# Mutating a nanobody against a DUF4411 domain-containing protein

The target was a DUF4411 domain-containing protein from Peptoniphilus: MEFKFLLDTNIFITAYKHTYPMDVFPSFWDKLITNGGNKIILLDKIYDELLVGDDGLIDWIKENKNNFTNITSSDADIISNYTQIADKIENESKYEDTAKYEYYNVADSWICAAALAKKYIIVTNEIGSNTKKRIKIPDVCEAFGIEYITPIDFIRRIGMKL

The starting nanobody, numbered sequentially along its chain, was: QVQLVESGGGLVQAGGSLRLSCAASGAPSGLDLMTWFRQAPGKEREFVAAVNLDDGTTTYLPSVKGRFTISRDNAKNTVYLQMSSLKPEDTAVYYCGGFRLRATPYFPARLYWGQGTQVTVSS

The predicted pose of the binder on its target:
Amino acid sequence: MEFKFLLDTNIFITAYKHTYPMDVFPSFWDKLITNGGNKIILLDKIYDELLVGDDGLIDWIKENKNNFTNITSSDADIISNYTQIADKIENESKYEDTAKYEYYNVADSWICAAALAKKYIIVTNEIGSNTKKRIKIPDVCEAFGIEYITPIDFIRRIGMKL
Amino acid sequence: QVQLVESGGGLVQAGGSLRLSCAASGAPSGLDLMTWFRQAPGKEREFVAAVNLDDGTTTYLPSVKGRFTISRDNAKNTVYLQMSSLKPEDTAVYYCGGFRLRATPYFPARLYWGQGTQVTVSS
Repeated sequence: MEFKFLLDTNIFITAYKHTYPMDVFPSFWDKLITNGGNKIILLDKIYDELLVGDDGLIDWIKENKNNFTNITSSDADIISNYTQIADKIENESKYEDTAKYEYYNVADSWICAAALAKKYIIVTNEIGSNTKKRIKIPDVCEAFGIEYITPIDFIRRIGMKL
Repeated sequence: QVQLVESGGGLVQAGGSLRLSCAASGAPSGLDLMTWFRQAPGKEREFVAAVNLDDGTTTYLPSVKGRFTISRDNAKNTVYLQMSSLKPEDTAVYYCGGFRLRATPYFPARLYWGQGTQVTVSS
């Protein structure tokens, strides 16, 4: 059985800007393709967020998009699970309206829904909040039993040696 | 606040058709996604169809694809579910759902549900 990994938007951005800049760590970007490839899920909402970023990253993701497994959020199972998560947030979790605003206005809400629906493993640097003022990916993952791992654990899982 | 009111349910023979309506009021222009769900007695609520109000993309439960059509009339703030080739298995309370995903500080993100409309398909 092969696991599929959903990298949140900030994994790409942080890697590009800070952790693995392409001029210093070209092997990271090459091995995302060779070791990751179709094991990496590129959700349309993540792709759309990446397209409004830096030109170098935009060019790279456009060039390499077809090496990944591309998933649309317009999927019956994803919308069904999005609704399930939204119902819990609205009826049980008592989050502040500003926290919900931030969560629903970024790809994070769709990332959680896709991972719940398709059993993807989320890759994120986010740390769970212990407040009702923020909804972070780990908070939703803990509530719904969604597996999430750090970038270094992801690198280990797919055998990337930089 | 956004209010959703379903109508058009009723009793129909197998093979028949019904058109459900979901009228939105209370500042519905902020909604991004309109959905239909259904719930049969003793079962969990089941996704049926959705329309993205920004780009018009539609999504269907596989078992209803080809038989049901979701559509919208922006002038009336109304979403429709045209149901054809109805089967006894389609018997359920049908709920309209509305999602405001692009919230502002003054209009928070919300999930809205209607009260439901009964659809009964006799064999």

All structures and rankings here came from computed predictions, not from measurements.

1. The first candidate carried Ala109→Leu and Leu111→Thr in the nanobody's CDR3. Ala109 had rested against target Tyr104, and Leu111 against target Ala86 and Asp87. It ranked lower than the starting design. Leu109 only grazed target Glu90, Thr111 kept Ala86 alone, and binder Phe99 lost target Tyr82. Redistributing bulk along the loop probably disturbed its seating.

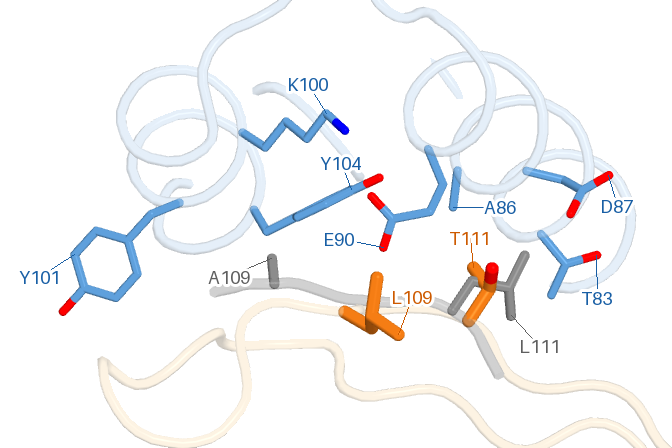
Leu111→Thr and Ala109→Leu near target Ala86, Asp87, Glu90 and Tyr104, with old side chains gray, new ones orange and target residues blue. Throughout, dashed lines are the polar contacts of just the one model drawn; the text follows the consensus of the predictions, so the two can differ.

2. Phe99→Tyr and Ala109→Asn made CDR3 more polar where Phe99 had met target Tyr82 and Thr83, and Ala109 target Tyr104. The pair was predicted to destabilize the complex severely. The nanobody could not be placed reliably, so a penalty for burying polar groups was only a possibility.

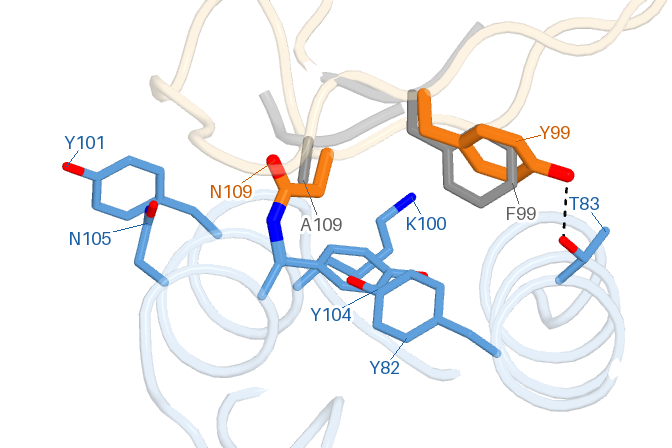
Phe99→Tyr and Ala109→Asn with target Tyr82, Thr83 and Tyr104.

3. Leu101→Asp and Pro108→Ser replaced CDR3 residues lying against target Tyr82 and Asp97, respectively. This candidate ranked far lower, and its binding geometry was uncertain. A carboxylate may have been costly beside the aromatic ring, and losing proline may have loosened the loop.

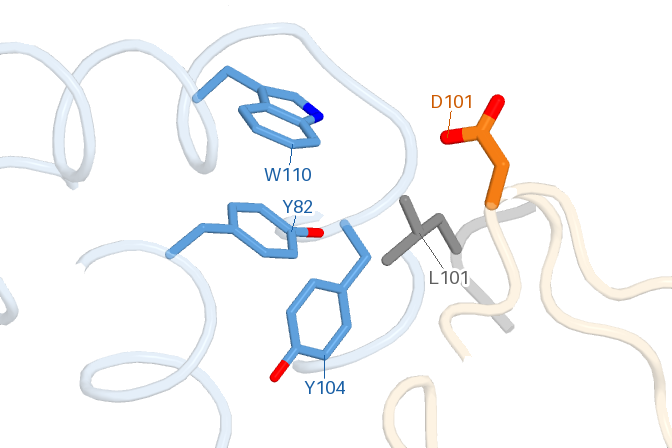
Leu101→Asp with target Tyr82, Tyr104 and Trp110.

4. Thr104→Leu and Pro108→Val came next in CDR3, where the threonine had brushed target Tyr101 and the proline had met target Asp97. The result ranked lower. Binder Leu104 made a backbone hydrogen bond to Tyr101, but Val108 found no lasting contact, and binder Ala50 lost target Ile79. The new bond apparently did not repay the lost packing or proline's rigidity.

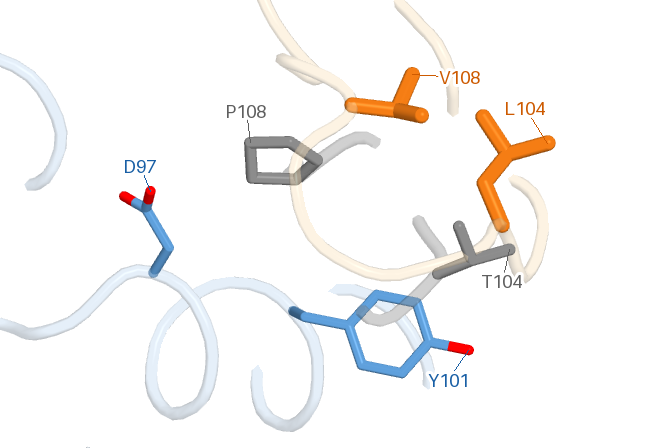
Pro108→Val and Thr104→Leu beside target Asp97 and Tyr101.

5. Leu101→Phe enlarged the CDR3 residue on target Tyr82, while Leu111→Arg put a charge where leucine had touched target Ala86 and Asp87. Strong destabilization was predicted, and no dependable model of the complex emerged. Crowding by the ring or partial burial of the arginine could have been responsible, despite the nearby aspartate.

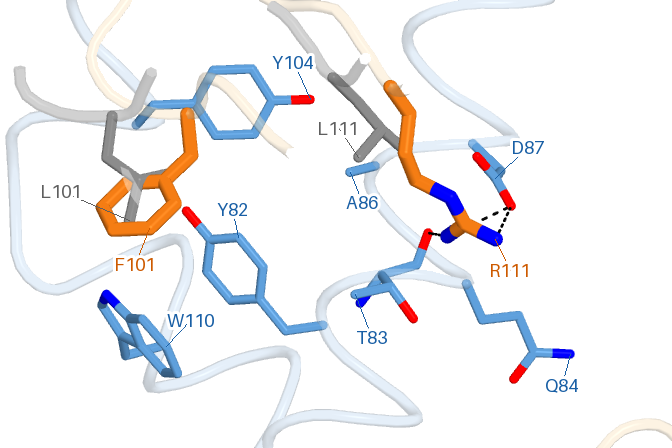
Leu111→Arg and Leu101→Phe with target Tyr82, Ala86, Asp87 and Trp110.

6. Phe99→Leu and Leu111→Met kept both CDR3 sites hydrophobic, the first having touched target Tyr82 and Thr83, the second target Ala86 and Asp87. The ranking was essentially unchanged, so the starting sequence remained the working design. Leu99 retained Tyr82 and Met111 took over Thr83, suggesting that nonpolar side chains could share out this helix surface in different ways.

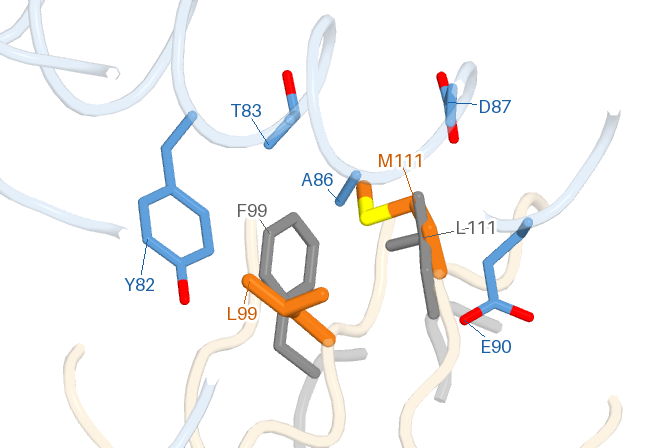
Leu111→Met and Phe99→Leu with target Tyr82, Thr83, Ala86 and Asp87.

7. Leu101→Ile changed the branching of the residue on target Tyr82, and Tyr106→Asn replaced a CDR3 residue with no persistent target contact. This candidate ranked higher and became the working design. Ile101 reached target Trp110 as well as Tyr82, while Asn106 stayed uninvolved. Fuller packing on these aromatics may have helped, though neither mutation was tested alone.

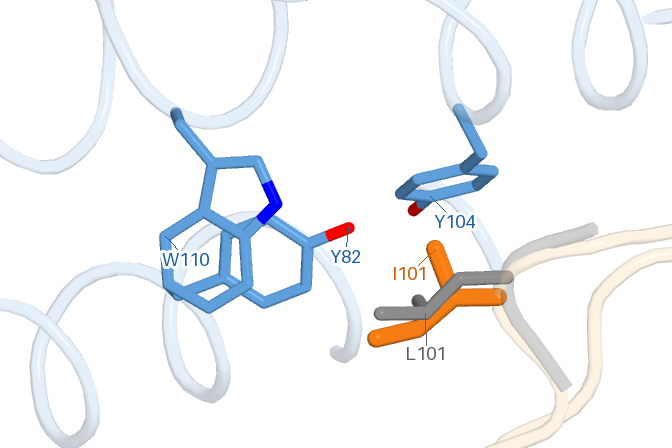
Leu101→Ile among target Tyr82, Tyr104 and Trp110.

8. Leu33→Ile in CDR1 accompanied Leu111→Tyr in CDR3. Leu33 had skimmed target Ile79, and Leu111 had lain against target Asp87. The pair was predicted to destabilize the complex. Ile33 settled on Ile79 and Tyr111 on target Ala86, but the nanobody shifted, and its framework Phe47 lost target Ala76 and Ile79. Accommodating the larger ring may have forced that move.

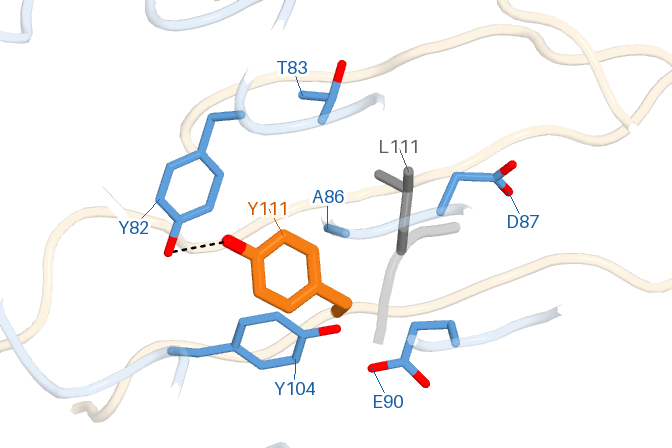
Leu111→Tyr near target Ala86, Asp87 and Glu90.

9. Phe99→Leu and Ile101→Pro altered CDR3 residues that both touched target Tyr82, with Ile101 also on target Trp110. The candidate ranked about level with the working design and was not kept. Leu99 held Tyr82, and both new residues met target Tyr104, while binder Pro108 and Ala109 lost their contacts. Gains and losses seemed to cancel.

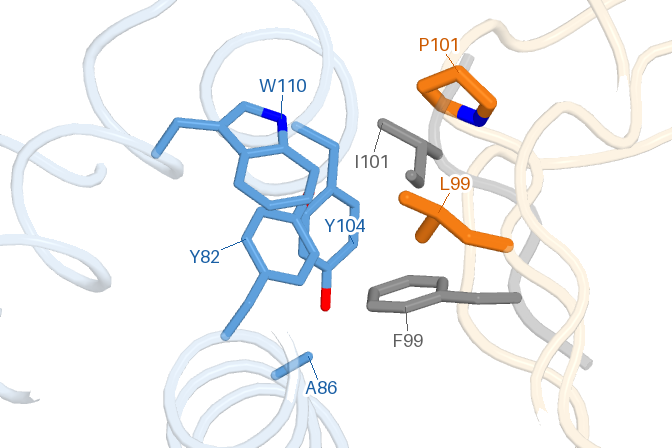
Ile101→Pro and Phe99→Leu with target Tyr82, Tyr104 and Trp110.

10. Thr59→Ser removed a methyl group from the CDR2 residue spanning target Ser74, Asp75, Ala76 and Ile79, and Ala109→Val enlarged the CDR3 residue on target Tyr104. Together they ranked much lower. With no trustworthy placement of the nanobody, lost packing at 59 and crowding at 109 both remained conjectures.

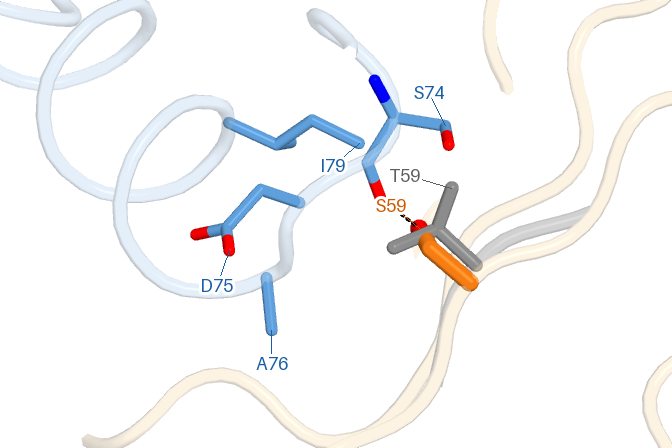
Thr59→Ser with target Ser74, Asp75, Ala76 and Ile79.

11. Ala50→Met lengthened a CDR2 residue just within reach of target Ile79, and Ala103→Lys a CDR3 residue on target Tyr101. Predicted stability hardly changed, and the working design stood. Met50 engaged target Ile79 and Ser80, and Lys103 hydrogen-bonded to the backbone of target Asn105. However, the nanobody moved and its Phe47 and Thr59 lost contacts, which probably offset those gains.

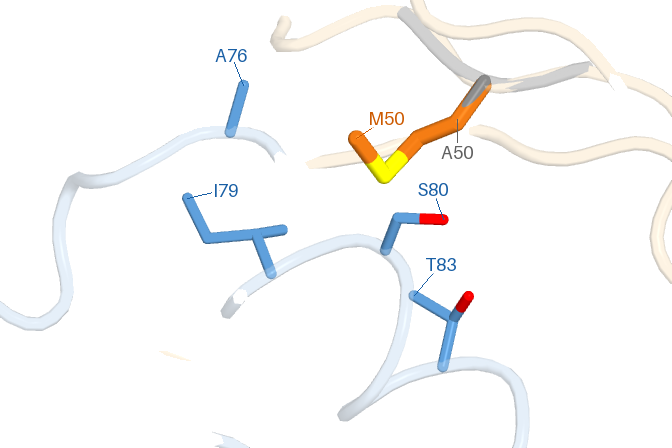
Ala50→Met near target Ile79 and Ser80, with the old binder superposed on the new pose.

12. Thr57→Lys in CDR2 and Ala103→Glu in CDR3 introduced charges where threonine had grazed target Ser74 and alanine had touched target Tyr101. This candidate was predicted to destabilize the complex greatly and gave no reliable pose. Repulsion between the glutamate and target Asp97 or Glu102 was plausible, given that lysine had been tolerated at 103, but Lys57 could also have contributed.

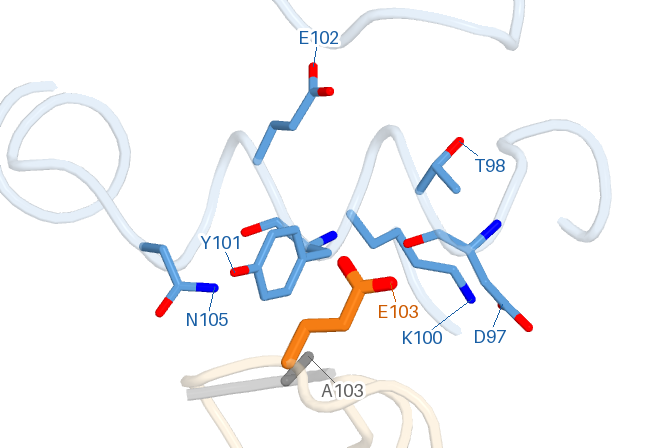
Ala103→Glu near target Asp97, Tyr101 and Glu102, with the variant superposed on the earlier design's pose.

13. Thr59→Ser was paired with Arg102→Ser in CDR3. Thr59 had covered target Ser74 through Ala76 and Ile79, whereas Arg102 had only brushed target Asn105. The candidate ranked far lower. Ser59 kept just Ala76, and Ser102 had no regular partner. Threonine's methyl group probably helped seat CDR2, although losing the arginine may also have mattered.

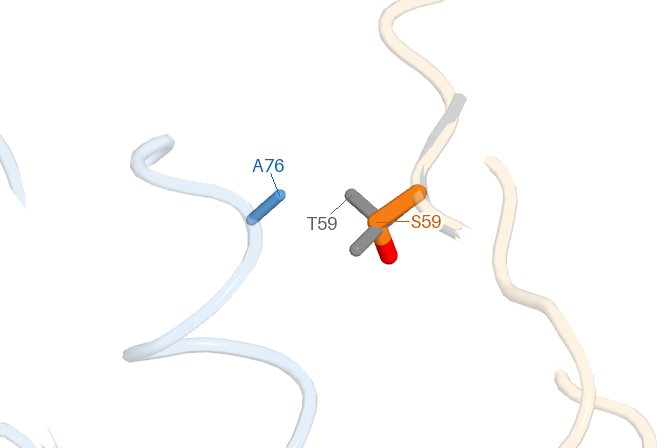
Thr59→Ser beside target Ala76, with the old binder superposed on the new pose.

14. In CDR3, Phe99→Tyr added a hydroxyl to the ring on target Tyr82, and Thr104→Ser trimmed a residue lightly touching target Tyr101. A large destabilization was predicted. Ser104 preserved the light touch, but Tyr99 no longer held any steady contact, suggesting that the hydroxyl was poorly suited to this site.

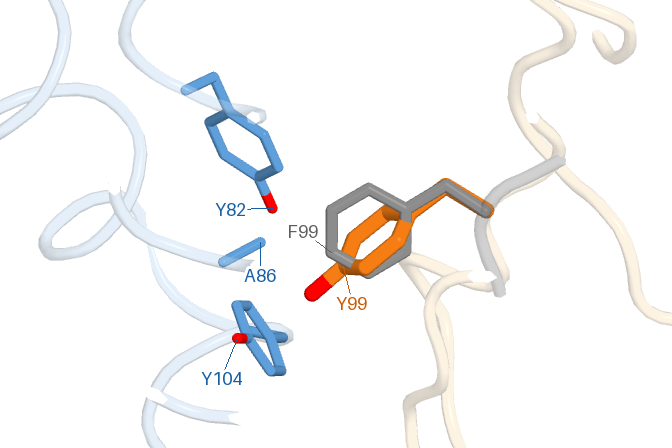
Phe99→Tyr with target Tyr82, Ala86 and Tyr104.

15. Ser29→Asp changed a CDR1 residue without a lasting target contact, and Ile101→Leu restored the original CDR3 residue where isoleucine had met target Tyr82 and Trp110. The pair was predicted to stabilize the complex and was carried forward. Leu101 kept both aromatic partners and Asp29 gained no steady contact, so the contacts did not explain the improvement.

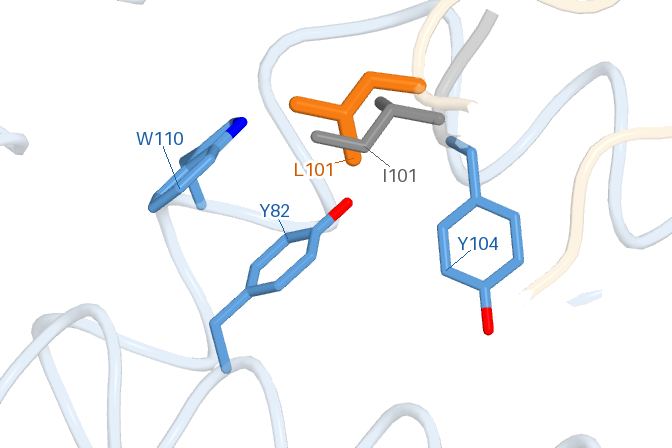
Ile101→Leu among target Tyr82, Tyr104 and Trp110.

16. Asn52→Leu replaced a CDR2 residue lacking a regular target partner, while Phe99→Leu removed the CDR3 ring on target Tyr82 and Thr83. This ranked far lower than the working design. Leu52 reached target Ile79, Leu99 kept only Tyr82, and binder Phe37 and Phe47 lost packing. Since Leu99 had been tolerated in other pairings, Leu52 may have disrupted the framework's fit around Ile79.

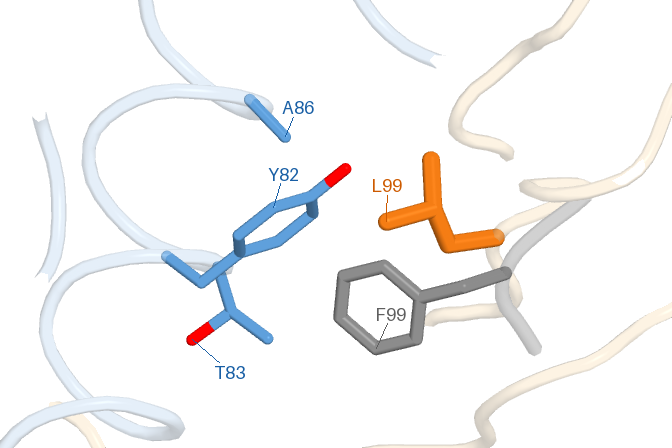
Phe99→Leu with target Tyr82, Thr83 and Ala86.

The best design overall was candidate 15: QVQLVESGGGLVQAGGSLRLSCAASGAPDGLDLMTWFRQAPGKEREFVAAVNLDDGTTTYLPSVKGRFTISRDNAKNTVYLQMSSLKPEDTAVYYCGGFRLRATPNFPARLYWGQGTQVTVSS

It ranked far higher than the start, with a moderately confident predicted interface. Only Ser29→Asp and Tyr106→Asn remained, and neither residue steadily touched the target, so their effect was presumably indirect. Relative to the start, binder Leu101 also reached target Trp110, and framework Arg45 formed a salt bridge with target Asp87.

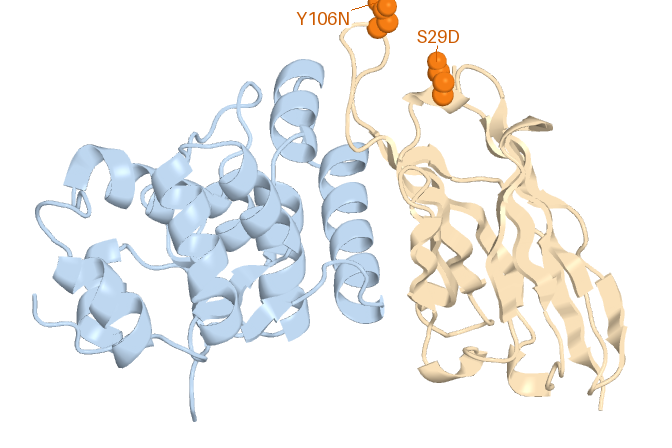
The final complex, with the target pale blue, the binder pale orange and side chains that differ from the start as orange spheres.

The predictions favored a largely nonpolar binder face along the target helix from Ala76 to Asp87. Framework Phe37, Phe47 and Trp113 supplied aromatic packing, while Arg45 and Trp113 gave target Asp87 polar partners. In CDR2, they favored threonine at 59, against the start of that helix. In CDR3, they favored phenylalanine at 99, leucine or isoleucine at 101 against target Tyr82 and Trp110, proline at 108, alanine at 109, and leucine or perhaps methionine at 111, with alanine sufficient at 103.

Because mutations came in pairs, the warnings were less certain for individual binder residues. The predictions argued most consistently against serine at 59, tyrosine at 99, replacing Pro108 and enlarging Ala109. They also disfavored candidates with acidic residues at 101 or 103, or polar or bulky ones at 111, and did not reward new contacts gained at the expense of Phe47's packing.